Side-chain changes in a minibinder against a DUF5615 domain-containing protein

Target sequence: MKIVRYSELGNHVREEMKGARWILLHQDELQDALGALMFAELDGVLVAVDHRGSIPDDGLWRRAVHLLLVSSDLDADEIRLKTGITKVVAGDDTSLEEHLW

Starting binder: GPEEREAAKEAIQELQDEFFEEDLEVQAQYKQKGISLNEMLEILYDFIQALKAHVRDFFQNGGDLQDLLQTLRDMWQEVMDAINAVLQ

This is the structural model for those sequences.
Amino acid sequence: MKIVRYSELGNHVREEMKGARWILLHQDELQDALGALMFAELDGVLVAVDHRGSIPDDGLWRRAVHLLLVSSDLDADEIRLKTGITKVVAGDDTSLEEHLW
Amino acid sequence: GPEEREAAKEAIQELQDEFFEEDLEVQAQYKQKGISLNEMLEILYDFIQALKAHVRDFFQNGGDLQDLLQTLRDMWQEVMDAINAVLQ
């Protein structure tokens, strides 16, 4: 399974994402990553976001994000219901990679 | 034929890349003005879904490539107008 990290992409974002099943991002990268998210939707790449640094916003997640990792003190089921994201995981001692499909 | 199909794919991809570059300019502006990421995602994702539908229809049902490209450009202009209206 090919996995791409947004933090490791160079200047050729779409080409570097080609054939990937997942792109992994940190919450702080989302505003800069809109172009990558557009290419992910166009090319059928799933999006995983590590959002453990803050409380997630309800609005954008259902359309752009397929896996969300949140801090262990948050209610993952509540967030999943509010956002519509396919999978939400709450955990501090884990990584996005452990929850991909 | 196969050559025309590949040329159409390349033209569509090149246009998508142009939209990407224009989107980068808009990102710089909305960061400065404090527009929420959610508003931008809703506008852009609605456009992406419509784009995918037009492209799918072109390859499934045939059509004129230049008419498709112009349709996509017109749709993108509507996106830019909507974003600029929010930025005002």

All structures and binding effects described here were computed, and none was measured.

The first step combined p.Leu37His and p.Gln49Leu in the binder's second helix, and ranked about level with the starting design, which remained the parent. Leu37 had rested against the target's Leu30, Leu34 and Leu60, whereas histidine only grazed Gln31. Leu49 gave up a hydrogen bond to target Glu41. The binder also shifted and made new contacts through its first helix, which may have offset those losses.

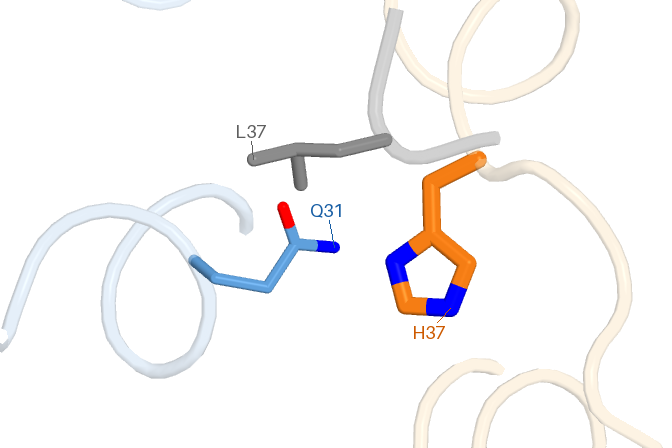
The p.Leu37His site by target Gln31, with the old binder overlaid on the new pose, the old side chain gray, the new one orange and target residues blue. Dashes in these pictures mark polar contacts in a single prediction; the text counts only contacts that most of the models share.

The change p.Phe20Tyr, in the first helix, left predicted binding about the same and was not kept. Phenylalanine had touched target Gly35 and Phe39; in a shifted pose, tyrosine met Arg14, Ala36 and Phe39. Binder Asp17 gained a salt bridge to target Lys18 while binder Leu37 lost hydrophobic contacts, suggesting an even trade.

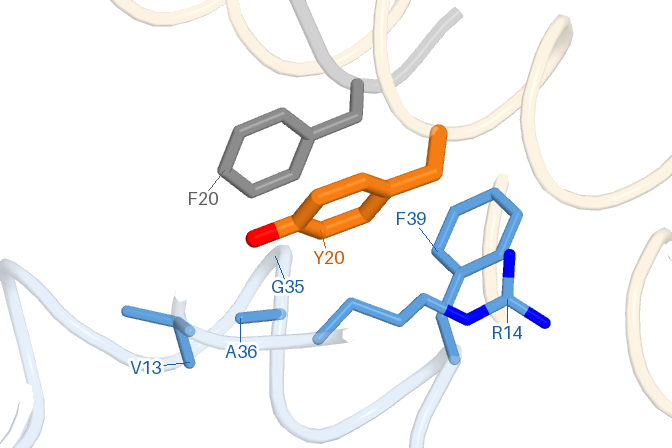
The p.Phe20Tyr site with target Val13, Arg14, Gly35, Ala36 and Phe39.

Together, p.Glu42Gln in the second helix and p.Glu78Ala in the third ranked far higher, and this design became the parent. Glu42 had formed a salt bridge with target Arg63, while the neutral glutamine lay against Leu60. Position 78 had no lasting target contact in either form. Binder Phe20 also gained contacts with target Met38 and Leu42. Removing acidic groups may suit a target that is itself acidic overall, but neither change was tested alone.

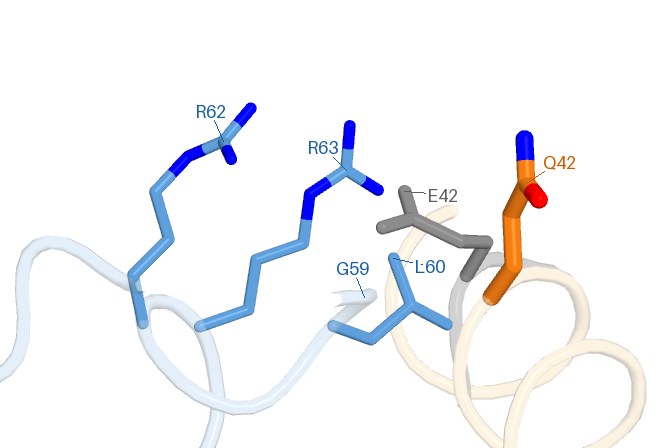
The p.Glu42Gln site with target Gly59, Leu60, Arg62 and Arg63.

Adding p.Asp23His in the first helix was predicted to strengthen binding and was carried forward. The aspartate had made no consistent contact, but histidine settled against target Gly35 and Phe39. A ring plausibly suits that nonpolar patch better than a carboxylate does. The pose moved too, bringing binder Phe19 to target Phe39, Phe20 to Val13, and Asp17 into a salt bridge with Lys18.

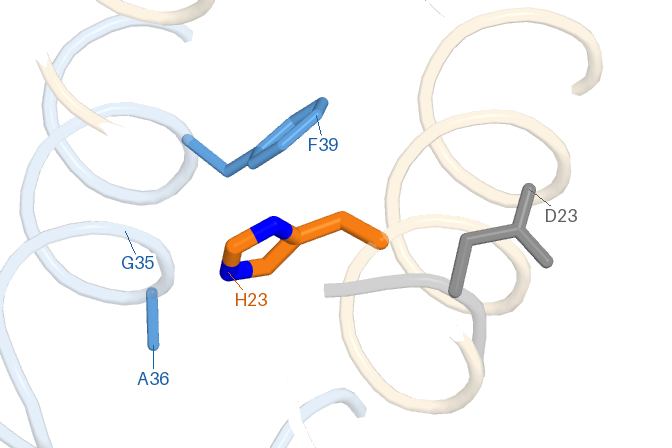
The p.Asp23His site with target Gly35, Ala36 and Phe39.

With p.Tyr45Val in the second helix, the design ranked lower than this new parent and was dropped. Tyrosine had spanned target Met38, Leu60 and Arg63 and hydrogen-bonded to the arginine. Valine still touched Met38 and Arg63 but lost Leu60 and the hydrogen bond, so it was probably too small to cover the site.

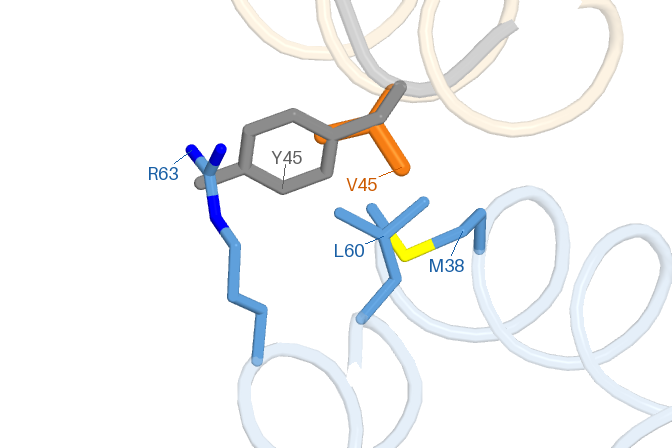
The p.Tyr45Val site with target Met38, Leu60 and Arg63.

Next came p.Phe20Trp, which was expected to be a much weaker binder and was discarded. Tryptophan kept the phenylalanine's contacts with target Val13, Arg14, Ala36 and Phe39 and added Met17. Elsewhere, binder Leu44 lost target Gly35, and binder Trp76 lost Phe39. The larger ring may have disturbed the fit of the surrounding side chains.

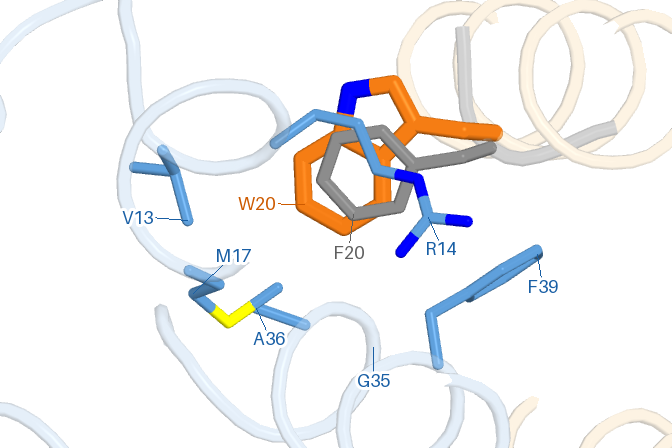
The p.Phe20Trp site with target Val13, Arg14, Met17, Gly35, Ala36 and Phe39.

The first-helix change p.Gln13Glu made no real difference to the ranking, so the parent stayed. Glutamine had hydrogen-bonded to target Asp43. Glutamate formed a salt bridge with Lys18 instead, but its negative charge sat close to Asp43, and attraction and repulsion may have cancelled.

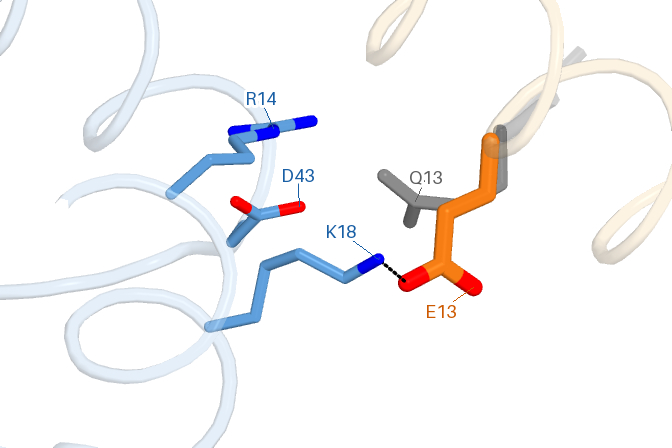
The p.Gln13Glu site with target Arg14, Lys18 and Asp43.

Pairing p.Phe19Ile in the first helix with p.Leu41Phe in the second was predicted to weaken binding greatly, and neither was kept. Isoleucine still touched target Phe39. Leu41 had met only target Leu34, while phenylalanine also reached Met38, Leu60, Trp61 and Ala64. Meanwhile, binder Phe20 lost target Ala36, and binder Asn38 lost its hydrogen bond to Gln31. Either added bulk at 41 or the missing ring at 19 could have been responsible.

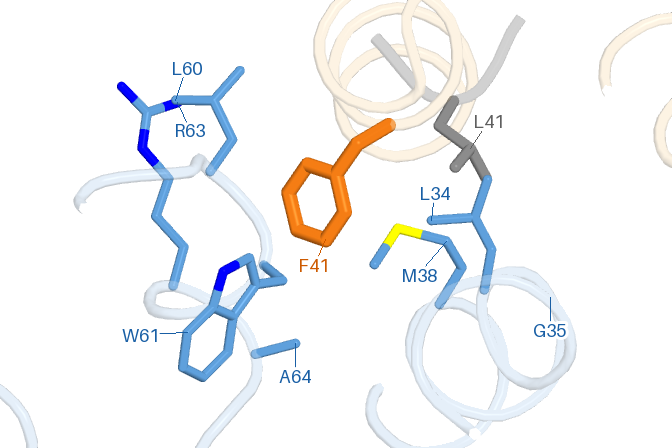
The p.Leu41Phe site with target Leu34, Gly35, Met38, Leu60, Trp61, Arg63 and Ala64.

In the third helix, p.Trp76Val ranked far lower and was set aside. Tryptophan had reached target Phe39, and valine made no lasting contact. The large ring probably helped enclose Phe39 and may also have supported the binder's own helical bundle.

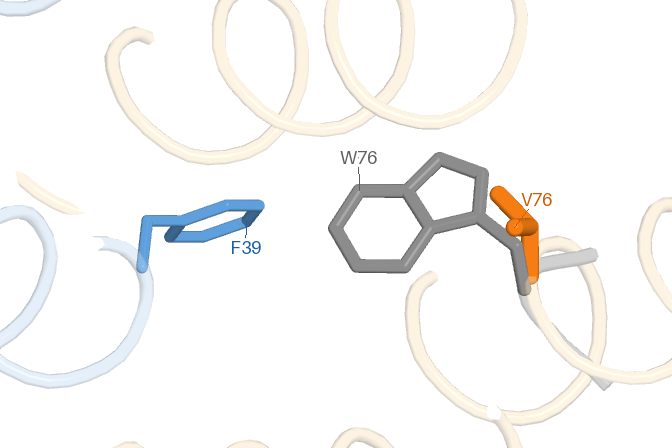
The p.Trp76Val site with target Phe39.

The change p.Phe20Tyr, now made on the parent carrying Gln42, Ala78 and His23, gave a much weaker predicted binder and was dropped. Tyrosine retained target Arg14, Ala36 and Phe39 but lost Val13, a small difference for so large an effect. Perhaps this pose left little room for a hydroxyl. The starting design, whose Phe20 did not touch Val13, had tolerated the same change, so the cost depended on the parent.

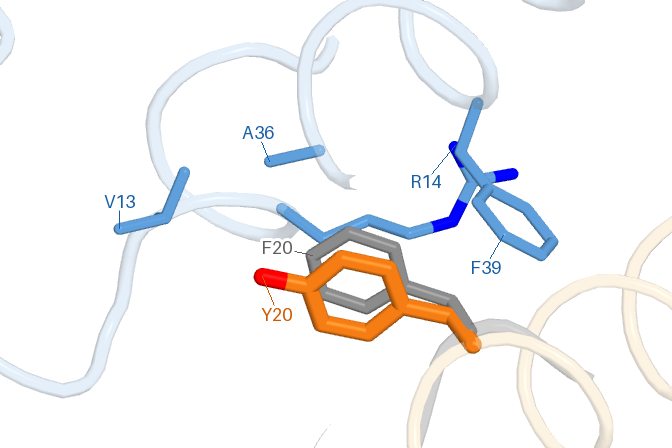
The p.Phe20Tyr site with target Val13, Arg14, Ala36 and Phe39.

A step with p.Leu44His and p.Ile48Lys, a turn apart on the second helix, ranked far below the parent and went no further. Leu44 had covered target Gly35, Met38 and Phe39, and Ile48 had covered Met38, Phe39 and Leu42. Of these partners, both replacements kept only Met38. Lysine gained a salt bridge to target Glu41, which apparently could not repay the loss of hydrophobic contact.

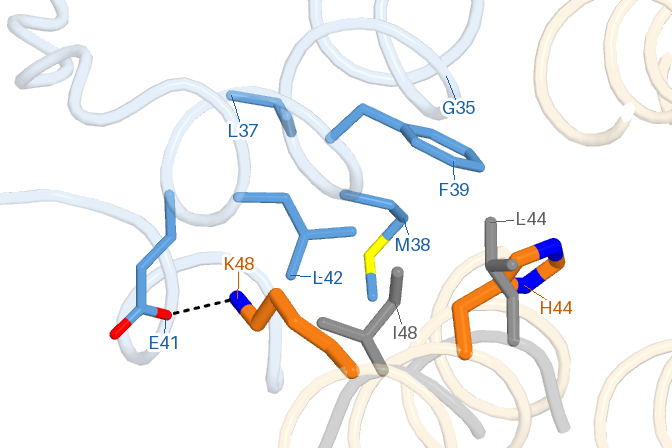
The p.Ile48Lys and p.Leu44His sites with target Gly35, Leu37, Met38, Phe39, Glu41 and Leu42.

The first-helix pair p.Gln13Ala and p.Gln27Glu was predicted to weaken binding sharply and was not retained. Alanine lost the hydrogen bond to target Asp43 and only brushed Lys18. Glutamate lost the bond that Gln27 had made to the backbone of target Asp32, and placed a negative charge near that acidic residue. Since the Asp43 bond had been lost without cost in p.Gln13Glu, position 27 is a reasonable suspect, although alanine offered no compensating salt bridge.

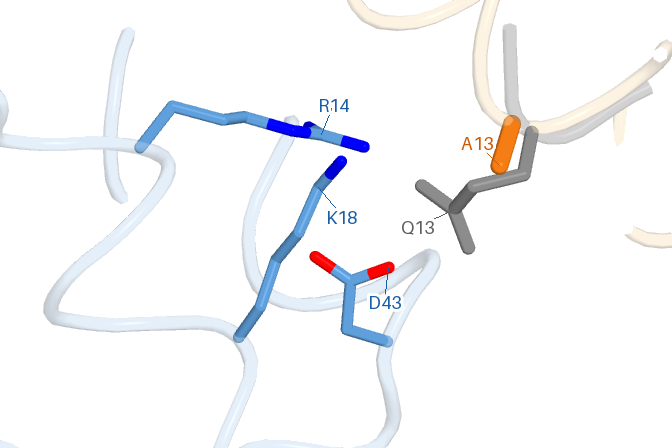
The p.Gln13Ala site with target Arg14, Lys18 and Asp43.

With p.His23Phe, predicted binding was essentially unchanged, and histidine stayed. Both rings lay against target Gly35 and Phe39, suggesting that a flat ring mattered more here than histidine's polar atoms.

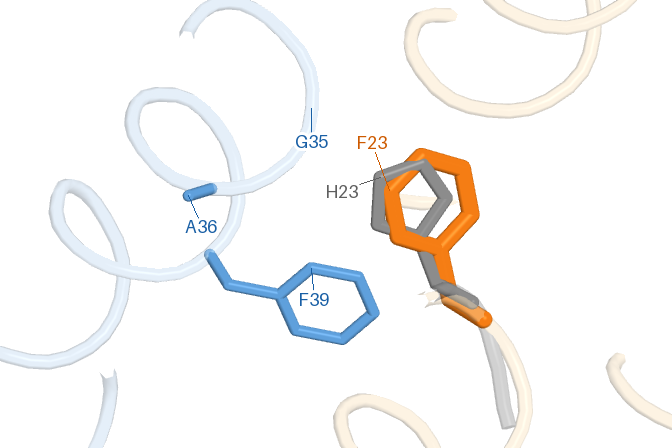
The p.His23Phe site with target Gly35, Ala36 and Phe39.

Combining p.Gln27Asp with p.Leu37Phe ranked far lower, leaving the parent in place. Aspartate, like glutamate before it, lost the hydrogen bond to the target's Asp32 backbone. Leu37 had only grazed target Gln31 in this parent, while phenylalanine engaged Leu30, Gln31, Leu34 and Trp61. However, binder Phe20 lost target Ala36 and binder Leu44 lost Gly35. The acid, the bulkier ring or both may have unsettled the interface.

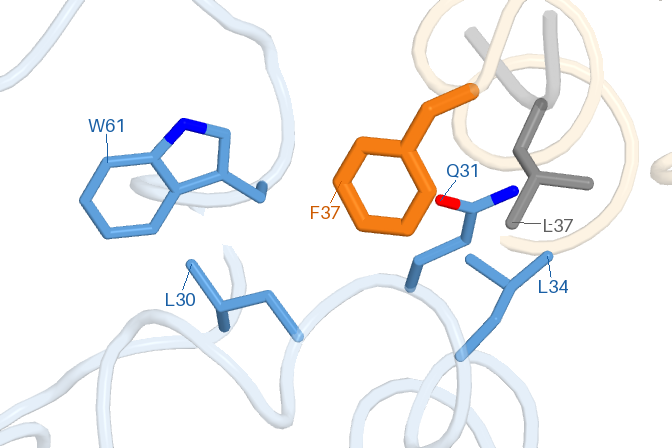
The p.Leu37Phe site with target Leu30, Gln31, Leu34 and Trp61, with the old binder overlaid on the new pose.

The design with p.Leu37Ala and p.Tyr45Phe was expected to be a weaker binder and was passed over. Position 37 remained in marginal contact with target Gln31. Phe45 kept Met38, Leu60 and Arg63 but had no hydroxyl to hydrogen-bond with the arginine. That was the visible loss, though a contribution from the alanine could not be excluded.

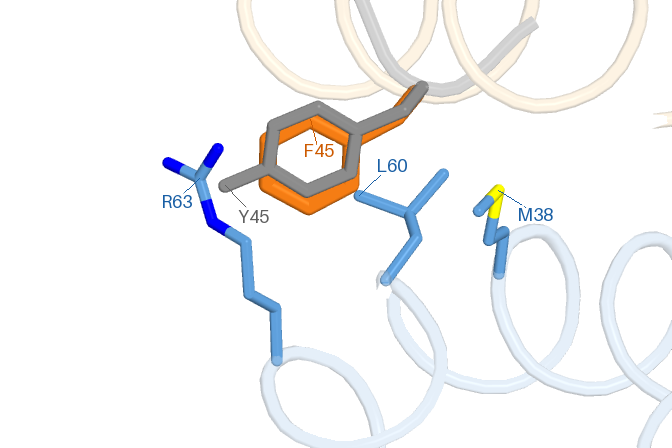
The p.Tyr45Phe site with target Met38, Leu60 and Arg63.

On its own, p.Leu44Tyr ranked much lower and was discarded. Tyrosine held on to target Phe39 but lost Gly35 and Met38, and neighboring binder Tyr45 lost target Leu60. As with histidine here, a polar ring seemed to fit the surface less well than leucine.

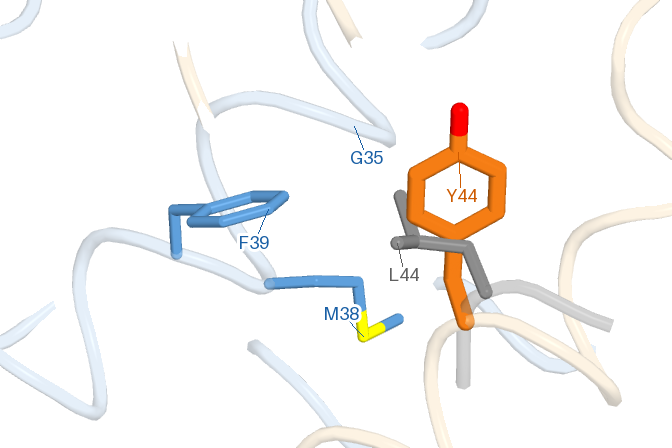
The p.Leu44Tyr site with target Gly35, Met38 and Phe39.

The first-helix changes p.Asp17Asn and p.Phe20Tyr were predicted to weaken binding greatly and were dropped. Asp17 had formed salt bridges with target Arg14 and Lys18, whereas neutral asparagine only hydrogen-bonded to Arg14. Tyr20 again lost target Val13. Because tyrosine alone had already ranked far lower on this parent, the cost of removing the charge remained unknown.

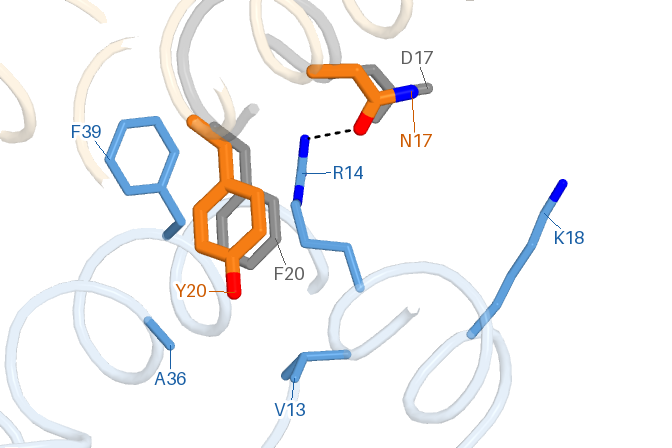
The p.Phe20Tyr and p.Asp17Asn sites with target Val13, Arg14, Lys18, Ala36 and Phe39.

The change p.Tyr45Trp ranked about even with the parent, so tyrosine was retained. Tryptophan kept target Met38, Leu60 and Arg63 and added Glu41, without the hydrogen bond to Arg63. That bond was therefore not essential, perhaps because the broader ring made up for it in a way valine and phenylalanine could not.

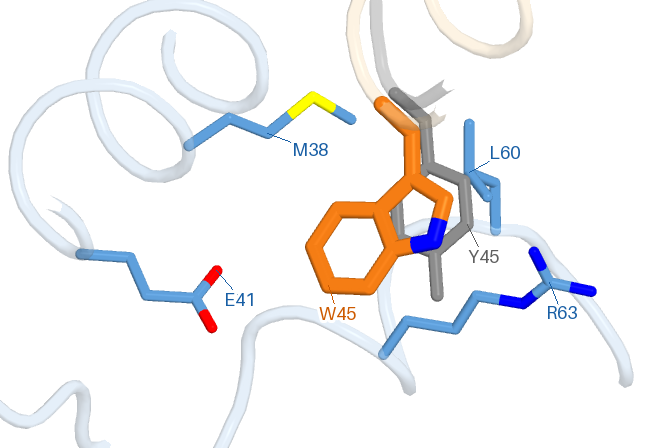
The p.Tyr45Trp site with target Met38, Glu41, Leu60 and Arg63.

The best design overall carried p.Asp23His, p.Glu42Gln and p.Glu78Ala. It ranked far higher than the start, and its interface was predicted with confidence.

Final binder: GPEEREAAKEAIQELQDEFFEEHLEVQAQYKQKGISLNEMLQILYDFIQALKAHVRDFFQNGGDLQDLLQTLRDMWQAVMDAINAVLQ

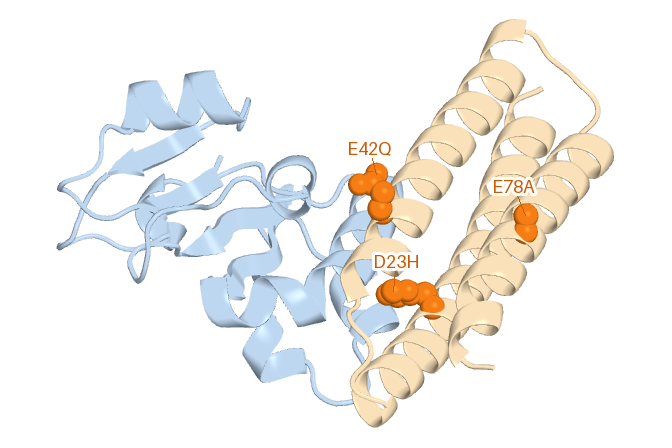
The whole final complex, with the target pale blue, the binder pale orange and side chains that differ from the start as orange spheres.

For this target, the predictions favor close hydrophobic cover of its Gly35, Met38, Phe39 and Leu42. On the binder, that means phenylalanine at 20, a ring such as histidine or phenylalanine at 23, leucine at 44 and tryptophan at 76. Position 45 favors tyrosine or tryptophan, reaching target Leu60 and Arg63. Binder Phe19, Leu41 and Ile48 also carry the interface, though they were changed only in pairs.

Around that core, the favored model has binder Asp17 paired with target Arg14 and Lys18, Gln27 bonded to the Asp32 backbone, Lys31 paired with Asp32, and Lys52 with Glu41, though their individual worth was not isolated. Neutral residues at 42 and 78 were favored together. The predictions argue against enlarging Phe20 in this pose, shrinking Tyr45 or Trp76, and putting polar rings at 44, and more tentatively against lysine at 48 or an acid at 27. Extra contacts from a bigger side chain were no assurance of stronger predicted binding, especially when other residues lost theirs.